Substitutions in a minibinder designed against CinA

The target was the damage-inducible protein CinA from Alphaproteobacteria.

Target sequence: MKAEELLLLARAHGFHLATAESCTGGMVGASITKIPGSSDVYLGGFVTYSNKAKETLLSVPSSCLEMHGAVSQQTALAMAAGCSASFDDCLAVSITGVAGPGGGTAAKPVGLVYIATAMGMTHEVKRFLFSGGRDEVRQQACEQALASLGRHILAHL

Starting binder sequence: MDDLKIEITFPGKLTKEQMKKVSDILFEAASKYLEERDEKPEEGEEDSVRQEIDGNKITIEIR

Folding the sequences together gives this model.
Amino acid sequence: MKAEELLLLARAHGFHLATAESCTGGMVGASITKIPGSSDVYLGGFVTYSNKAKETLLSVPSSCLEMHGAVSQQTALAMAAGCSASFDDCLAVSITGVAGPGGGTAAKPVGLVYIATAMGMTHEVKRFLFSGGRDEVRQQACEQALASLGRHILAHL
Amino acid sequence: MDDLKIEITFPGKLTKEQMKKVSDILFEAASKYLEERDEKPEEGEEDSVRQEIDGNKITIEIR
């Protein structure tokens, strides 16, 4: 789903949106805000590139990061939930992953990305293994974050 | 079947806080199951855990 389509959908159905980004570095928020009138539905976002930022800004528990790491289903959910709660249970999306070219392991290879949505206690976490280099991983993650927001709205009309 | 769907309905009297605690426990269990499943996504594929709460019902879907 393109950002323009997402904004029309959110506006038509009364959703407010927020973003919690790590490996995408603000690309999702930028894709939304480049569309004129996006402020009608887009509340804002966080770029929590470090574990400390995730803890401080999104209330991700230190134990979650210690036990599961920053790139995990549990951390992605905690990021999205923290983001949603910061804006009175808005529809939030989070993105955390290994964009590369370094930083991958056998368990968490380059291209591994978790994307979560949360609104109150309704949530979803998806796990992706994207192909390509750093730029391609980040771009695919951005596209799937927009799609995840759209999927939530369509499932809850 | 390839997917797993679990629905749990509680008789009344769970508070919002108790419901959240139960849902967090169930989501963590589903997440661990997905991470430990024999089949992992290949490049360009995806899997997911989705949770919804509707009244006293918790639905968890693993794909």

All structures described here, and all gains, losses and neutral effects, were computed rather than measured.

The first mutant carried I53D, and predicted binding moved downward relative to the starting design. Ile53, in the binder's second strand, had rested against target Met121, whereas the aspartate mutant could not be placed reliably on the target. A charged carboxylate was probably a poor partner for the nonpolar methionine side chain.

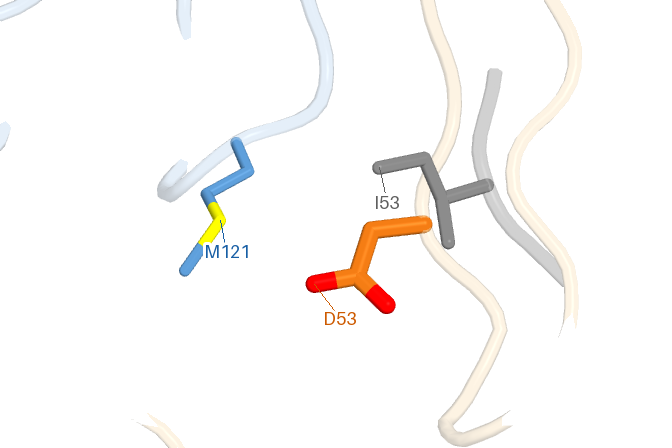
I53D beside target Met121, with the old side chain in gray, the new one in orange and the target residue in blue. In every panel, a dashed line is a polar contact in that particular model; a bond that most other predictions lack is treated as absent in the text.

For E52S, the predicted change in binding was negligible. Binder Glu52, also in the second strand, had lain against target Thr122 and His156 and hydrogen-bonded to the histidine. The shorter serine only grazed Thr122, which suggested that these contacts contributed little. Neutral substitutions, like unfavorable ones, were not carried forward.

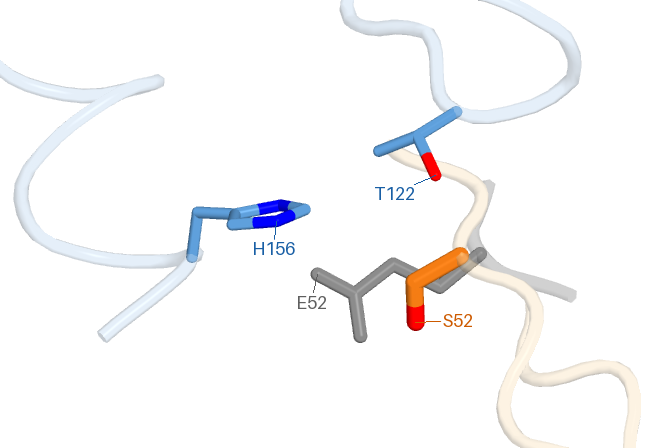
E52S with target Thr122 and His156.

Q51I was binding-neutral in the model. Binder Gln51 had hydrogen-bonded to target His123 through both its backbone and its side chain. Isoleucine gave up the side-chain bond but kept the packing and the backbone bond, so the pairing of the strands appeared to matter more than the glutamine amide.

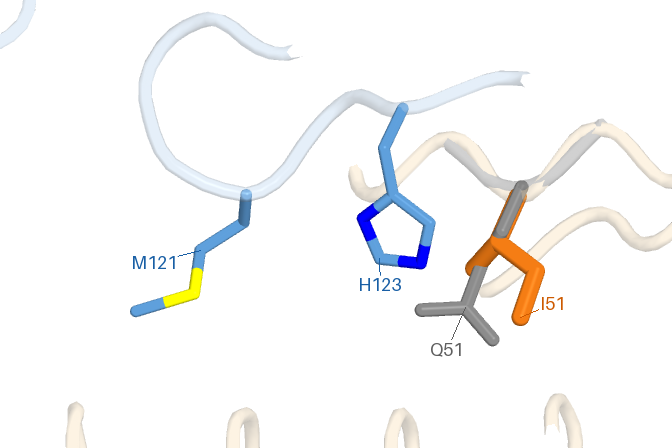
Q51I with target Met121 and His123.

After R50Y, modelled binding moved neither up nor down. In the binder's second strand, Arg50 had contacted target Glu124, and tyrosine extended this to Thr122 and His156, with a hydrogen bond to the latter. Binder Ser48 also gained packing and a hydrogen bond with target Glu124. Losses elsewhere may have offset these gains: binder Glu52 no longer bonded to target His156, and binder Phe27 and Asp47 stopped packing against target His123 and Arg127, respectively.

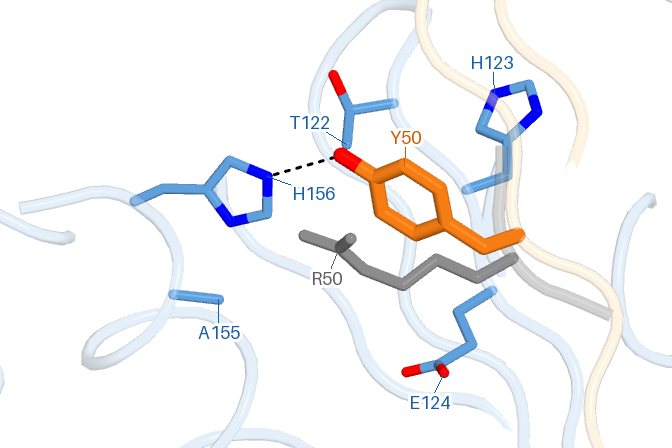
R50Y with target Thr122, His123, Glu124 and His156.

For E43M, the computed effect on binding was essentially nil. Methionine in this binder loop lay against target Leu129 and Ser131, as glutamate had. The position showed no evident preference between a charged and a nonpolar side chain of similar length.

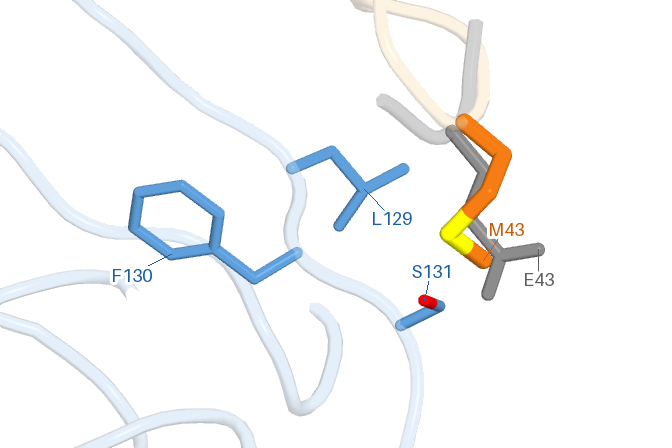
E43M with target Leu129, Phe130 and Ser131.

E52Q was predicted to be neutral for binding. Glutamine stayed against target Thr122 but lost the glutamate's contact and hydrogen bond with His156, while binder Glu35 gained a hydrogen bond to target Gln74. As with serine, the negative charge at position 52 seemed dispensable.

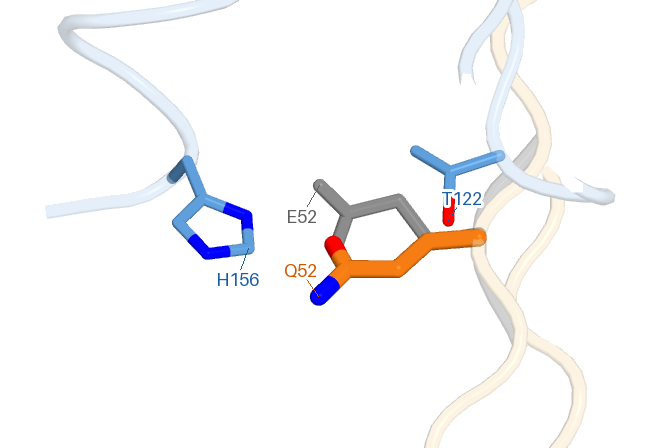
E52Q with target Thr122 and His156.

With S48E, predicted binding fell. Ser48, in the binder's second strand, had sat against target Lys126. Although a glutamate might be expected to pair with that lysine, the mutant had no dependable bound arrangement. The longer side chain may have fitted poorly between the binder's acidic Glu46 and Asp47 on one hand and target Glu124 on the other, but no contacts were available to confirm this.

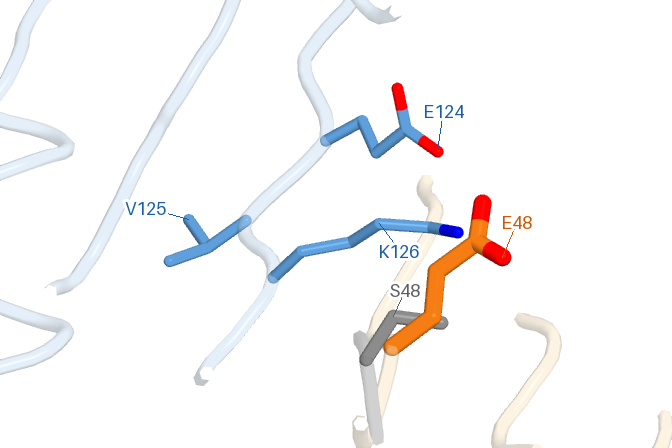
S48E with target Glu124, Val125 and Lys126.

For S31H, the model returned no appreciable change in binding. Ser31, in the binder's first helix, had touched target Gln73 and hydrogen-bonded to it. Histidine preserved both interactions and also reached target Val125, but the added contact brought no evident benefit.

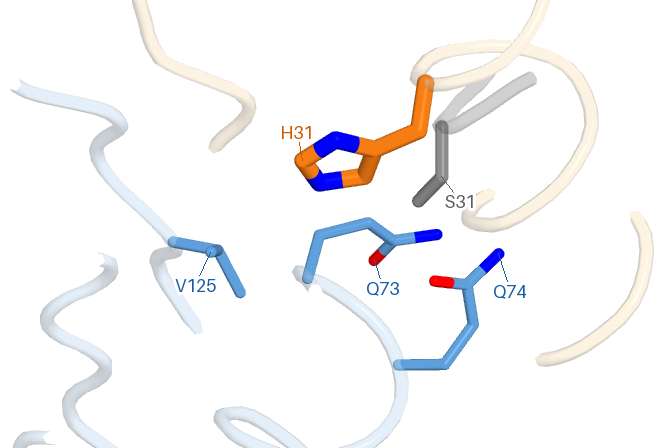
S31H with target Gln73, Gln74 and Val125.

E52M was computed to be binding-neutral. Methionine only brushed target Thr122 and lost the glutamate's interactions with His156. Small, polar and nonpolar replacements had now all been tolerated, suggesting that binder position 52 was peripheral to the interface.

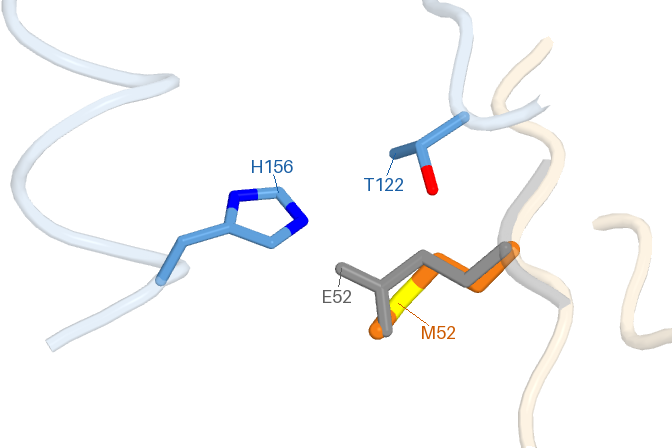
E52M with target Thr122 and His156.

After S31V, predicted binding moved sharply upward, and this mutant became the best design so far. Valine gave up the serine's hydrogen bond to target Gln73 but remained packed against it, and a backbone hydrogen bond appeared between binder Asp38 and target Arg127. Because histidine had kept the bond to Gln73 and added contact without benefit, a compact nonpolar side chain seemed to suit this helix position better than a polar one.

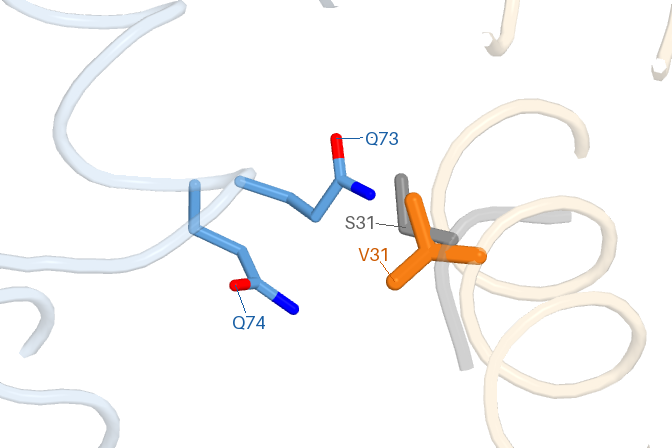
S31V with target Gln73 and Gln74.

For E42F, made on the Val31 design, the predicted change in binding was a large decrease. Binder Glu42, in a loop, had scarcely reached target Leu129, whereas phenylalanine lay against both Arg127 and Leu129. However, the hydrogen bonds from binder Glu28 to target Gln74 and from binder Asp38 to target Arg127 disappeared, as did the contact of binder Glu43 with target Ser131. Accommodating the ring may have displaced more useful interactions.

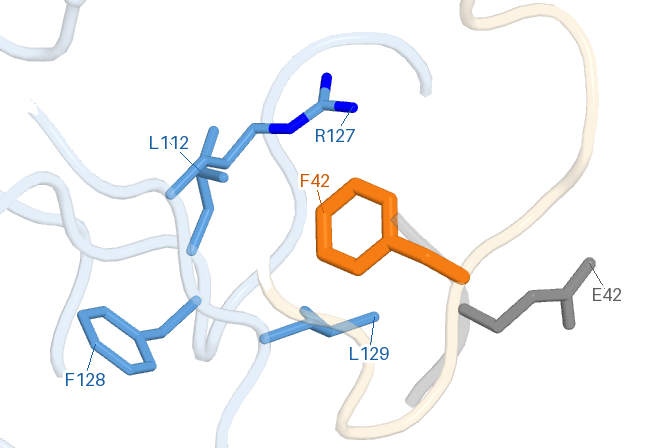
E42F with target Leu112, Arg127, Phe128 and Leu129.

V49K was a heavy loss for modelled binding. Val49, in the binder's second strand, had formed a backbone hydrogen bond with target Val125, and the lysine mutant yielded no trustworthy complex. A long, charged side chain was probably hard to accommodate where the strands paired.

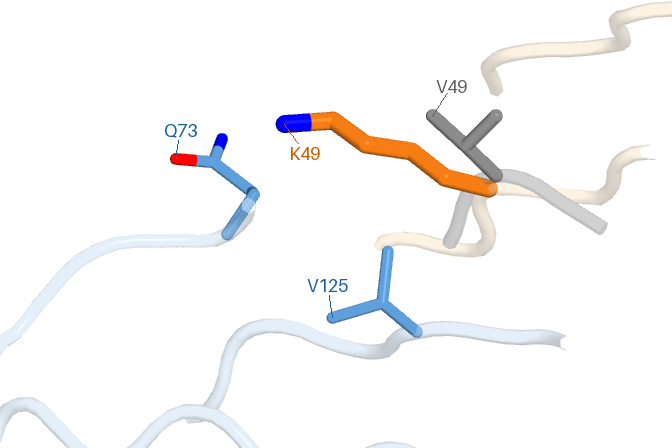
V49K with target Gln73 and Val125.

With E28T, computed binding dropped far below that of the best design so far. Glu28, in the binder's first helix, had hydrogen-bonded to target Gln74, while threonine made no persistent contact with the target. It was probably too short to span the gap, and its branched side chain is also less favorable in a helix.

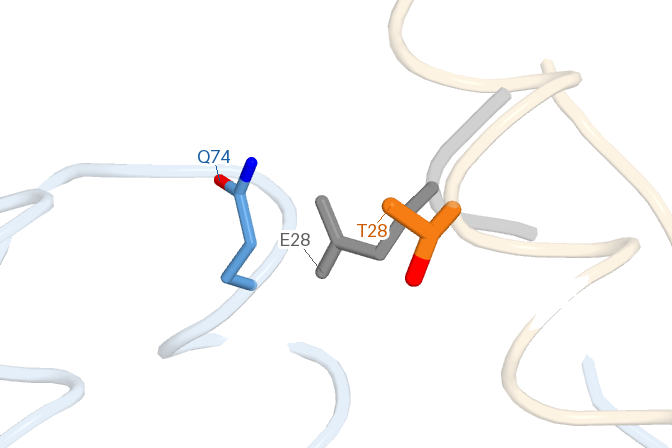
E28T with target Gln74.

For E35Y, the model gave a large decrease in binding. Glu35, farther along the same binder helix, had made only glancing contact with target Gln73 and Arg127, and the tyrosine mutant could not be positioned with any certainty. The ring may have been too bulky, but the original contacts did not explain so large an effect.

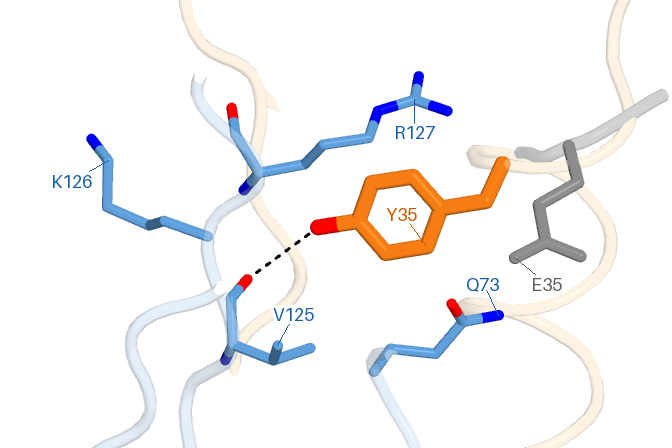
E35Y with target Gln73, Val125, Lys126 and Arg127.

V49I was a gain for predicted binding and was carried forward alongside S31V. Isoleucine kept the backbone hydrogen bond to target Val125, and binder Phe27 gained contacts with target Gln73 and Gln74. The slightly larger nonpolar side chain may have acted indirectly, adjusting how the binder's helix sat against the target. This reading agreed with the poor tolerance of lysine at the same position.

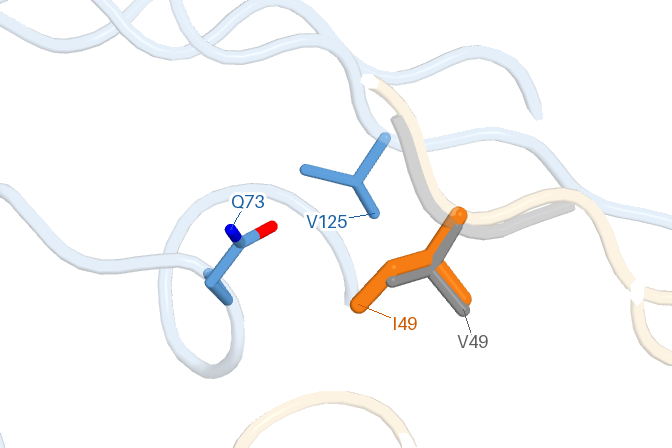
V49I with target Gln73 and Val125.

After L34E, modelled binding moved steeply downward. Leu34, in the binder's first helix, had lightly touched target Gln73 and Arg127, and glutamate grazed only the arginine. Binder Asp38 and Glu39 lost their backbone hydrogen bonds to target Arg127, and binder Lys40 left target Pro109. New packing of binder Pro41 against target Leu129 and a hydrogen bond from binder Glu43 to target Ser131 did not compensate. Leucine may have helped to position the segment that followed it.

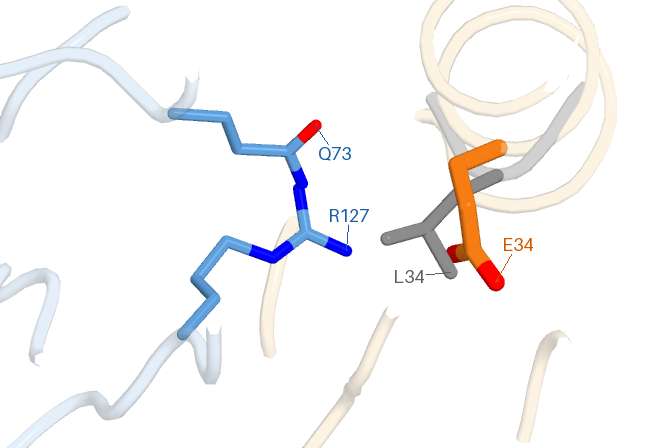
L34E with target Gln73 and Arg127.

For P41A, the computed change in binding was a decrease. Pro41, in the binder's loop, had rested against target Arg127 and Phe128, whereas alanine held no stable contact. Binder Asp38 and Glu39 again lost their bonds to target Arg127, and binder Lys40 its contact with target Pro109. The proline ring probably supplied both a packing surface and a restraint on the loop.

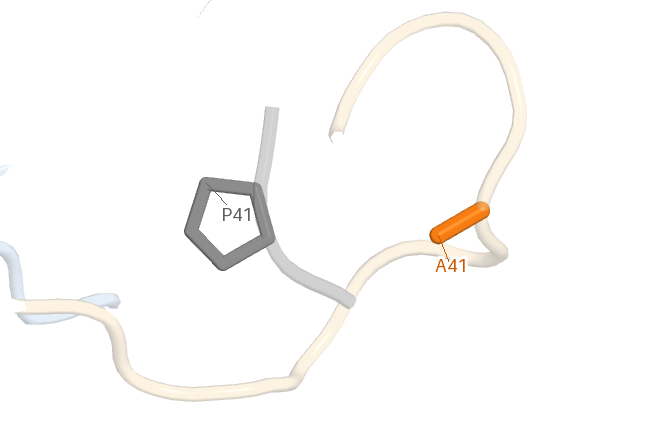
P41A, with the old binder overlaid on the new pose and no target residue near enough to be drawn.

K20E was neutral for predicted binding. Lysine and glutamate at this position in the binder's first helix both lay against target Met121. Tolerance of the charge reversal suggested that the contact relied on the hydrocarbon portion of the side chain.

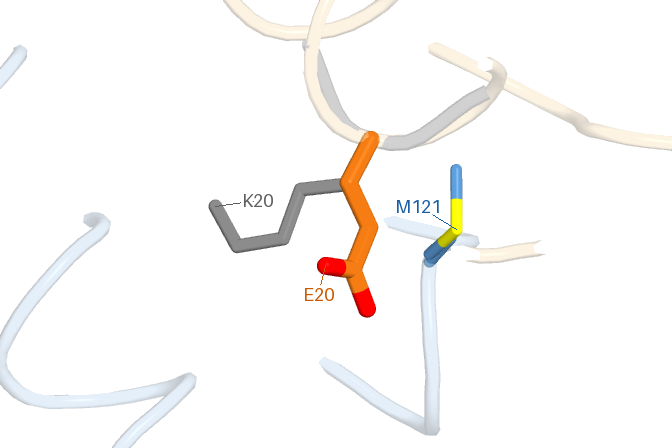
K20E with target Met121.

With E46V, predicted binding rose above that of the best design so far, and the substitution was kept. Glu46, in the binder's second strand, had contacted target Lys126 and Phe128 and formed a salt bridge with the lysine. Valine packed against target Arg127 and Phe128 and added a backbone hydrogen bond to Arg127, while binder Glu45 took over the glutamate's former contacts, including the salt bridge. Valine's preference for strands may have extended the pairing, outweighing the loss of the bonds from binder Asp38 and Glu39 to target Arg127 and of the contact between binder Lys40 and target Pro109.

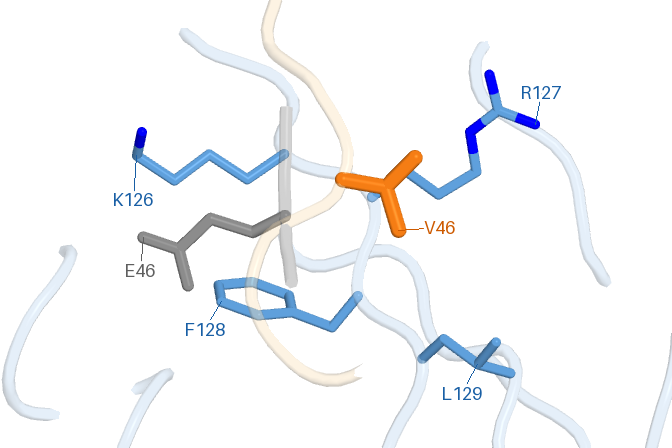
E46V with target Lys126, Arg127, Phe128 and Leu129.

The best design overall combined S31V, V49I and E46V. It was predicted to bind far better than the starting design, and its interface was modelled with confidence.

Final binder sequence: MDDLKIEITFPGKLTKEQMKKVSDILFEAAVKYLEERDEKPEEGEVDSIRQEIDGNKITIEIR

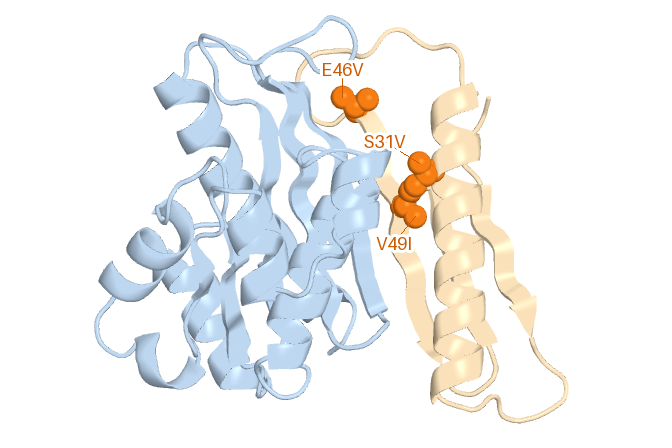
The final complex, with the target in pale blue, the binder in pale orange and the side chains that differ from the start as orange spheres.

Taken together, the predictions favored a binder that paired its backbone with the target strand from His123 to Leu129, using binder positions 44, 46, 47, 49 and 51. Branched nonpolar residues were preferred at 46 (valine) and 49 (isoleucine), with acidic side chains at 45 and 47 forming salt bridges to target Lys126 and Arg127. A nonpolar residue at binder position 53 suited target Met121. On the binder's helix, the predictions favored a compact valine at 31 against target Gln73 and a glutamate at 28 that could reach target Gln74. Binder Phe27, which was never varied, lay against those glutamines and target Leu77, His123 and Val125. Binder Leu34 and Pro41 were best retained.

The predictions argued against aspartate at binder position 53, lysine at 49, glutamate at 34 or 48, and the aromatic residues tried at 35 and 42. Positions 20, 43, 50, 51 and 52 tolerated the replacements tested without benefiting from them. Added side-chain contact alone did not reliably raise predicted binding, and the gains came from modestly sized nonpolar residues that preserved or extended the strand pairing.